The chemical problem here is to satisfy a site built largely from loops, where leucines and aromatic rings lie close to backbone polar groups and side chains of both charges. The target is a YokE-like PH domain-containing protein from Bacillaceae, and the binder is a 66-residue helical minibinder. All structures and binding outcomes here are computed, not measured.

Target: MNEKLVKVCQKLFEEYVSKSSSPLEKKDDFDGRKELLKNITIKEGEVIKCVAPIHTGNWGVTRNGLLVATNLRIFVLFKKGVGGADVHTFYYNKIVSIDYKKTLLTSDLTISTNGDKELTLACFSSDTLANLLRNLMEEATTEKDTLQSTGLNNVVEQLEKLHNLKQSGAISEEEYSILKQKLIKS

Starting binder: NKYGELVEQAFREYAAMKRFFRAAIREAIREGKPEEARNYLDNLKALRQEFLTVLNQIVEAWRASQ

Modelled complex:
Amino acid sequence: MNEKLVKVCQKLFEEYVSKSSSPLEKKDDFDGRKELLKNITIKEGEVIKCVAPIHTGNWGVTRNGLLVATNLRIFVLFKKGVGGADVHTFYYNKIVSIDYKKTLLTSDLTISTNGDKELTLACFSSDTLANLLRNLMEEATTEKDTLQSTGLNNVVEQLEKLHNLKQSGAISEEEYSILKQKLIKS
Amino acid sequence: NKYGELVEQAFREYAAMKRFFRAAIREAIREGKPEEARNYLDNLKALRQEFLTVLNQIVEAWRASQ
Repeated sequence: MNEKLVKVCQKLFEEYVSKSSSPLEKKDDFDGRKELLKNITIKEGEVIKCVAPIHTGNWGVTRNGLLVATNLRIFVLFKKGVGGADVHTFYYNKIVSIDYKKTLLTSDLTISTNGDKELTLACFSSDTLANLLRNLMEEATTEKDTLQSTGLNNVVEQLEKLHNLKQSGAISEEEYSILKQKLIKS
Repeated sequence: NKYGELVEQAFREYAAMKRFFRAAIREAIREGKPEEARNYLDNLKALRQEFLTVLNQIVEAWRASQ
């Protein structure tokens, strides 16, 4: 089992439950869930942002699980029988909505995707978790937009430098025209 | 009335959650994991306190509506 992955997830899990207002969630156990992590692989450059205790969405017959959210996607992991696991992966751009429902003692979260697929899970702080996940969805969209804008800014910055070289006489009008065309044609 | 329905709902949810933690304790014992079993026993204690808090809130809301 990847010891670095387990150590990062343990820290984030403990941070999540320490902030919980639910006495039940504070009793949730990472050690009983950590073997689920053998079922996921984190890509190079992918950053784990949140790790939370969850259960399957039927309190009468439930299995313990972990939710692991990164900057790219959400892993939903449930224990299954003898040493097995159910693994669900949701990329942020495929998620239509993240909703929660709290009753008197129960608390559920639903992830809805483009193919009319839904996954409902139980967690004691479903409102807190839903808000965290929605924020991660927004961050993923904003990060993508920023990368596109940064690329455009590089071209604009280079065009400005090229123009200044022409105005100072460091390059000719013909050289400027050729280099400008190369910058714009990509 | 709506307060009687809320009390009935609280008992149903409490019973379902108790059943979950009791099953989790049995499985932890069967697997030879006493620390997990103890954690689920602590969950049962916390659940009882949360249930009593919810019942008190329902009664207080009923009294305020009189």

## Trial 1

Once p.Arg19Phe/p.Leu47Phe is made, the binder is predicted to grip far more loosely than the parent sequence, initially the starting design. Arg19, in helix 1, has no steady contact, while Leu47, in helix 2, rests against target Leu24. A rigid ring might crowd that spot, but the variant has no reliable pose to check.

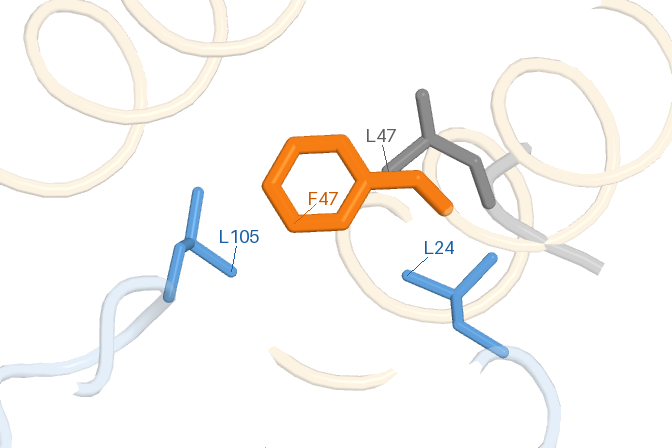
Binder p.Leu47Phe near target Leu24 and Leu105, with the old side chain gray, the new orange and the target blue. Dashes in these pictures mark polar contacts in a single prediction; the description keeps to bonds found in a majority of the models.

## Trial 2

The p.Gln9Glu/p.Tyr40His variant probably binds much worse, according to the prediction. In the parent, helix 1's Gln9 lies against target Leu104 and helix 2's Tyr40 hydrogen-bonds to target Asn64. Charge beside a leucine or histidine's shorter reach could hurt, though no convincing complex emerges.

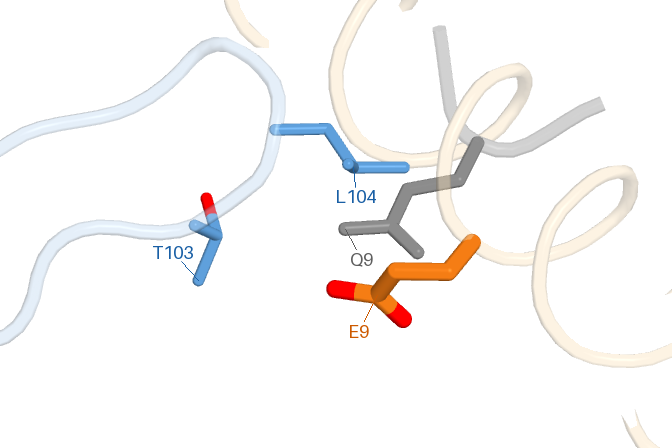
Binder p.Gln9Glu near target Thr103 and Leu104.

## Trial 3

Against the parent sequence, p.Glu13Lys/p.Asn43Asp/p.Leu47Met sharply lowers predicted affinity. Helix 1's Glu13 hydrogen-bonds to target Thr103 and the backbone of Leu104, Leu105 and Thr106. A carboxylate suits backbone NH groups, and lysine cannot accept their bonds. Helix 2's Asn43 bonds to target Leu24's backbone, which aspartate may not manage. With Leu47 changed too and the pose uncertain, blame cannot be assigned.

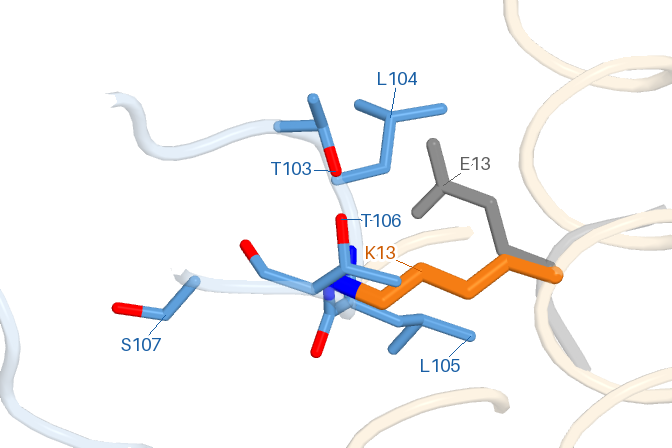
Binder p.Glu13Lys, overlaid on the parent pose, with target Thr103 through Ser107.

## Trial 4

With p.Glu13Thr/p.Tyr14Leu/p.Phe20Gln, all in helix 1, the modelled grip is far looser. Threonine is probably too short to replace Glu13, and glutamine gives up the ring Phe20 sets against target His55, Trp59 and Thr62. Tyr14 only grazes target Leu105. The variant's placement is unreliable.

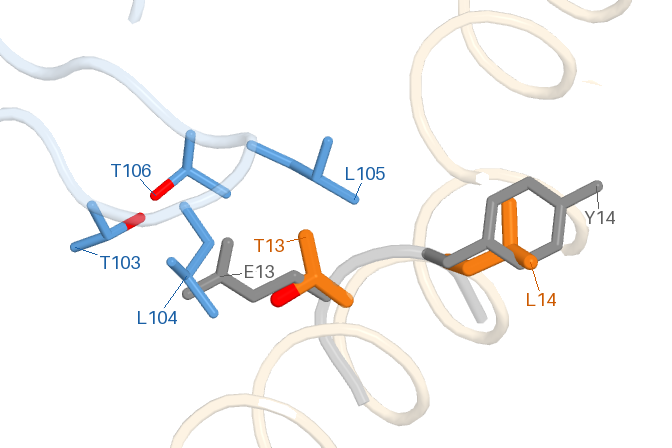
Binder p.Glu13Thr/p.Tyr14Leu, overlaid on the parent pose, with target Thr103 through Thr106.

## Trial 5

The p.Glu36Lys/p.Ala46Met variant is expected to bind about equally. In helix 2, Lys36 removes a like-charge pairing with target Asp29, and Met46 extends alanine's contact with target Pro23 to Leu24. Binder Glu27 gains a salt bridge to target Lys79, but Tyr40 loses its bond to target Asn64, so the effects may cancel. The parent stays.

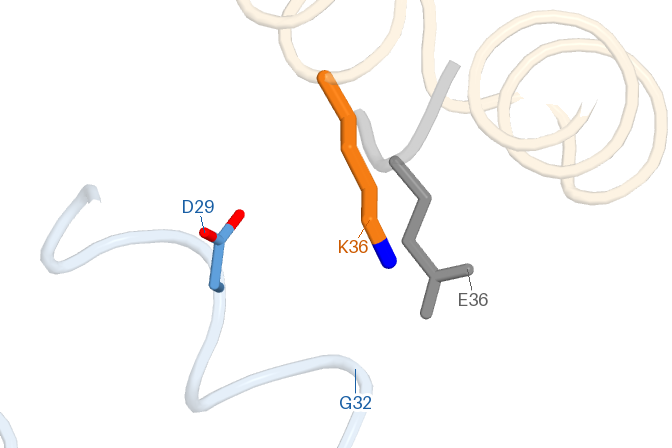
Binder p.Glu36Lys near target Asp29 and Gly32.

## Trial 6

Relative to the parent, p.Glu13Ile/p.Phe20Asp greatly lowers computed affinity. Isoleucine's side chain cannot hydrogen-bond to the target's Thr103 loop, and aspartate puts a charge where Phe20 met aromatic rings. Either could explain why no dependable pose appears.

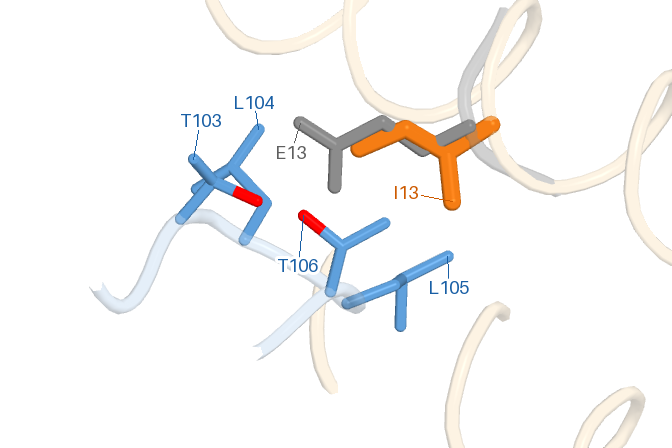
Binder p.Glu13Ile, overlaid on the parent pose, with target Thr103 through Thr106.

## Trial 7

Once p.Glu36Arg/p.Ala46Ile is made, the predicted grip tightens, and this becomes the parent sequence. Arg36 removes the like charge near target Asp29, though it only brushes that residue. Ile46 covers target Pro23 and Leu24, and binder Asp42 gains a salt bridge to target Lys27. Trial 5 made similar changes, so the contacts only partly explain the difference.

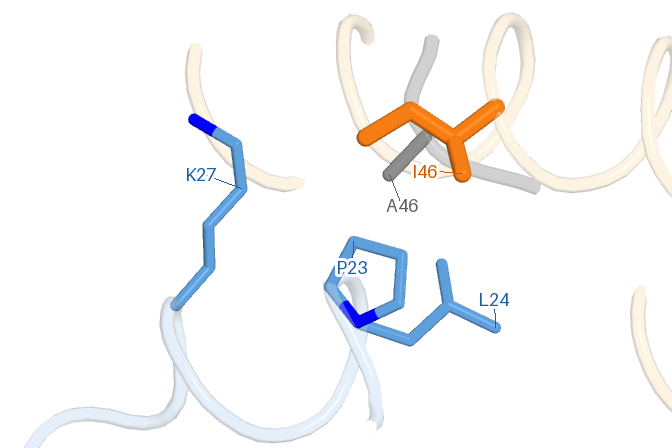
Binder p.Ala46Ile with target Pro23, Leu24 and Lys27.

## Trial 8

The p.Phe21Leu/p.Glu31Arg variant, altered in helix 1, is predicted to bind worse. Phe21 spans target Leu24 and Phe124, whereas the smaller leucine hardly reaches Leu24. Arg31 puts positive charge near target Lys79, and Asp42's salt bridge disappears. Lost packing and repulsion may both contribute.

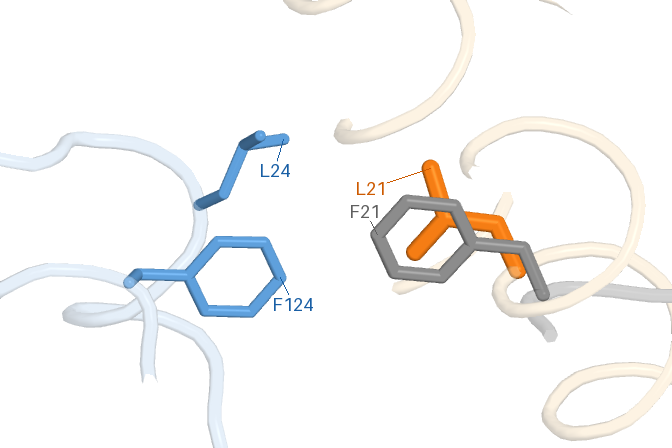
Binder p.Phe21Leu with target Leu24 and Phe124.

## Trial 9

With the parent as baseline, p.Gln9Asn/p.Asn39Asp lowers modelled affinity. One methylene shorter, Asn9 keeps little of glutamine's contact with target Leu104. In helix 2, Asp39 loses asparagine's light touch on target Lys27 despite the favorable charge, and Asp42's bridge to that lysine goes too.

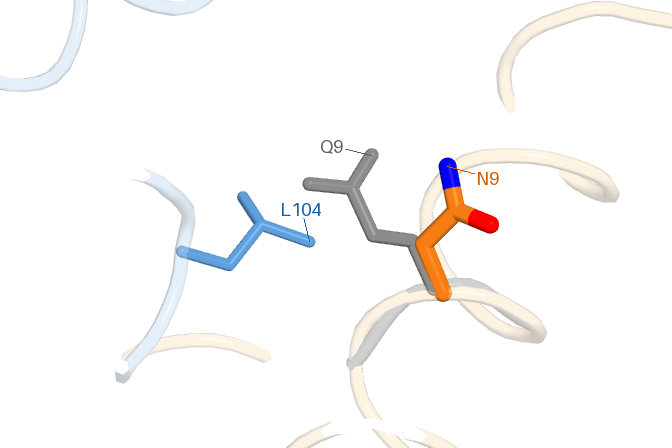
Binder p.Gln9Asn near target Leu104, with the parent overlaid on the new pose.

## Trial 10

After p.Glu13Ser/p.Phe51Met, the binder is expected to hold far more loosely. Serine lacks glutamate's reach and charge, and methionine replaces the helix 2 ring lying against target Leu105. No trustworthy pose results. Every Glu13 replacement so far fares badly, though always alongside other substitutions.

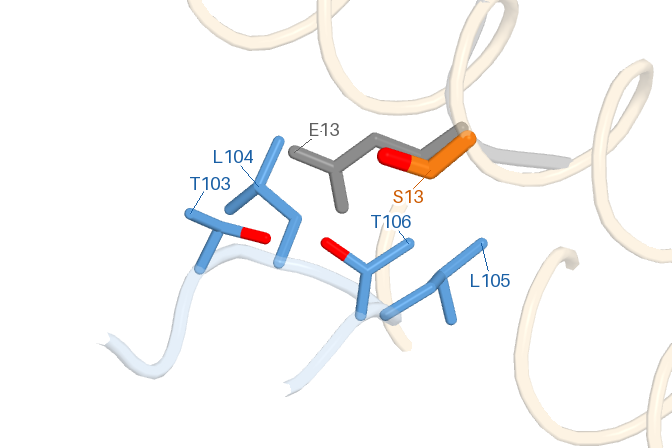
Binder p.Glu13Ser, overlaid on the parent pose, with target Thr103 through Thr106.

## Trial 11

The p.Ala16Lys/p.Glu50Gln variant probably binds better, by the prediction, and becomes the parent. In helix 1, Lys16 lies against target Trp59, which alanine scarcely reached. Helix 2's Gln50 skims target Pro23, Leu24 and Leu105 as glutamate did, but a neutral amide may suit those nonpolar neighbors better. Binder Arg36 also gains a salt bridge to target Asp29.

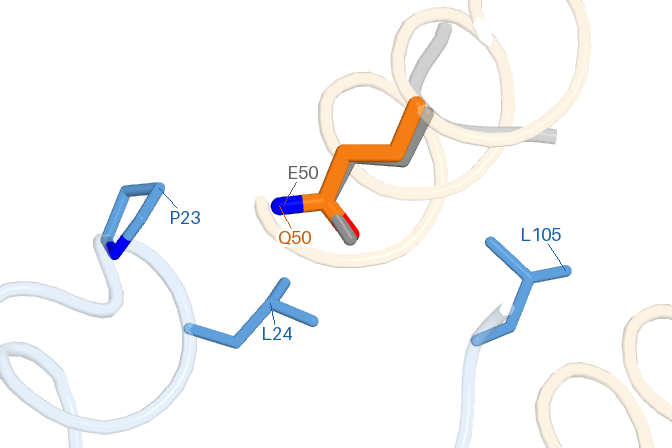
Binder p.Glu50Gln with target Pro23, Leu24 and Leu105.

## Trial 12

Compared with the parent, p.Lys16Tyr/p.Phe20Tyr/p.Asn39Leu raises predicted affinity, and all three carry forward. Tyr16 leaves target Trp59 to hydrogen-bond with His55 and the Thr56 backbone. Tyr20 keeps ring contact with target His55 and Thr62 and adds bonds to Arg33 and Asn64. Leu39 shifts from target Lys27 to Lys26 and Asp28. Rings bearing hydroxyls plausibly suit this partly polar surface, though no substitution is isolated.

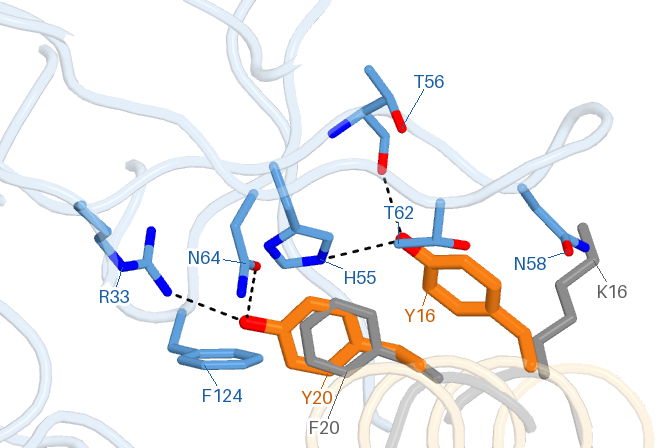
Binder p.Phe20Tyr/p.Lys16Tyr with target Arg33, His55, Thr56, Asn58, Thr62, Asn64 and Phe124.

## Trial 13

Once p.Arg19Glu/p.Arg36Glu is made, the computed grip is far looser. In this parent, Arg19 hydrogen-bonds to target Asn58, and Arg36 pairs with target Asp31. Glu19 only grazes target Thr62, while Glu36 sits near the like-charged target Asp29. Binder Tyr16 also loses its hydrogen bonds, suggesting a wider disturbance.

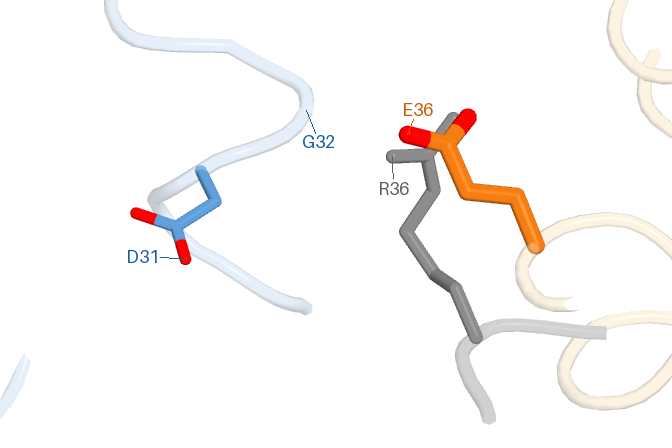
Binder p.Arg36Glu near target Asp31 and Gly32.

## Trial 14

The p.Met17Leu/p.Ala24Gln variant is predicted to bind better and becomes the parent. In helix 1, Leu17 keeps methionine's contact with target Phe124 and trades Thr106 for Leu105, a more hydrophobic partner. Gln24 hydrogen-bonds to target Asn64, where alanine had no steady contact. Either may help.

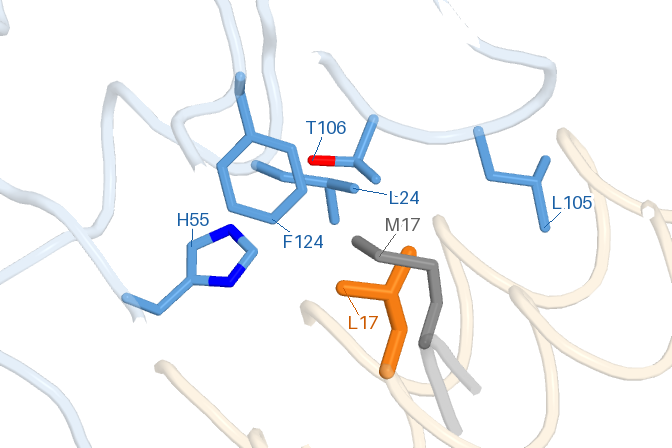
Binder p.Met17Leu with target Leu24, His55, Leu105, Thr106 and Phe124.

## Trial 15

Against the parent, p.Arg12Glu/p.Arg36Glu keeps modelled affinity about at baseline, and the parent stays. Position 12, in helix 1, makes no steady contact either way. Glu36 exchanges arginine's salt bridges with target Asp29 and Asp31 for a bond to the Gly32 backbone. Those bridges therefore look dispensable, which casts suspicion on p.Arg19Glu in trial 13, although the parents differ.

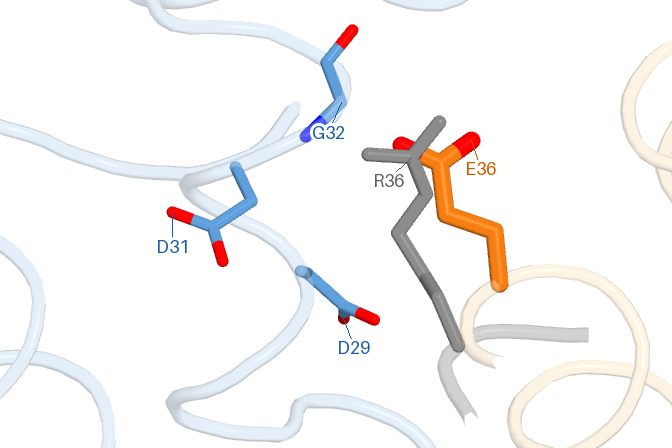
Binder p.Arg36Glu with target Asp29, Asp31 and Gly32.

## What the predictions favor

The best design comes from trial 14, with predicted binding far better than the start's.

Final binder: NKYGELVEQAFREYAYLKRYFRAQIREAIREGKPERARLYLDNLKILRQQFLTVLNQIVEAWRASQ

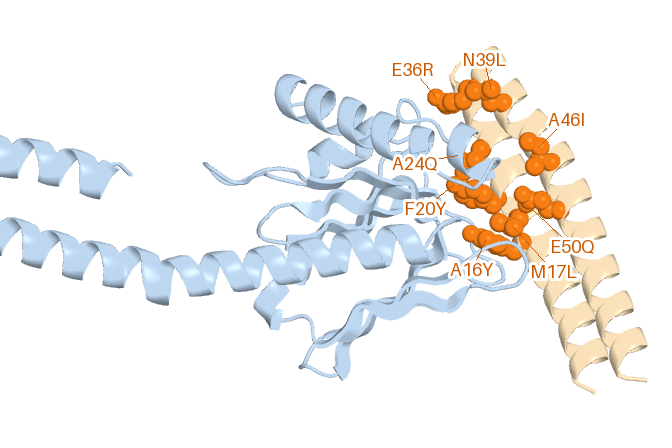
The final complex, with the target pale blue, the binder pale orange and the changed side chains as orange spheres.

The predictions favor keeping binder Glu13 against the backbone of target Leu104 to Thr106, with Gln9, Leu17, Phe51 and Val54 covering the loop's leucines. Target Pro23 and Leu24 suit hydrophobic bulk, supplied by binder Ile46 and Phe21, beside the neutral amides Asn43 and Gln50. Around target Arg33, His55 and Asn64, side chains that both pack and hydrogen-bond do well: binder Tyr16, Tyr20 and Gln24. Position 36 tolerates either charge in at least one setting.

Since every substitution comes with others, the cautions are inferences: avoid replacing binder Glu13 or Arg19, removing the ring at 20, shortening 9 or 21, or placing positive charge beside target Lys79.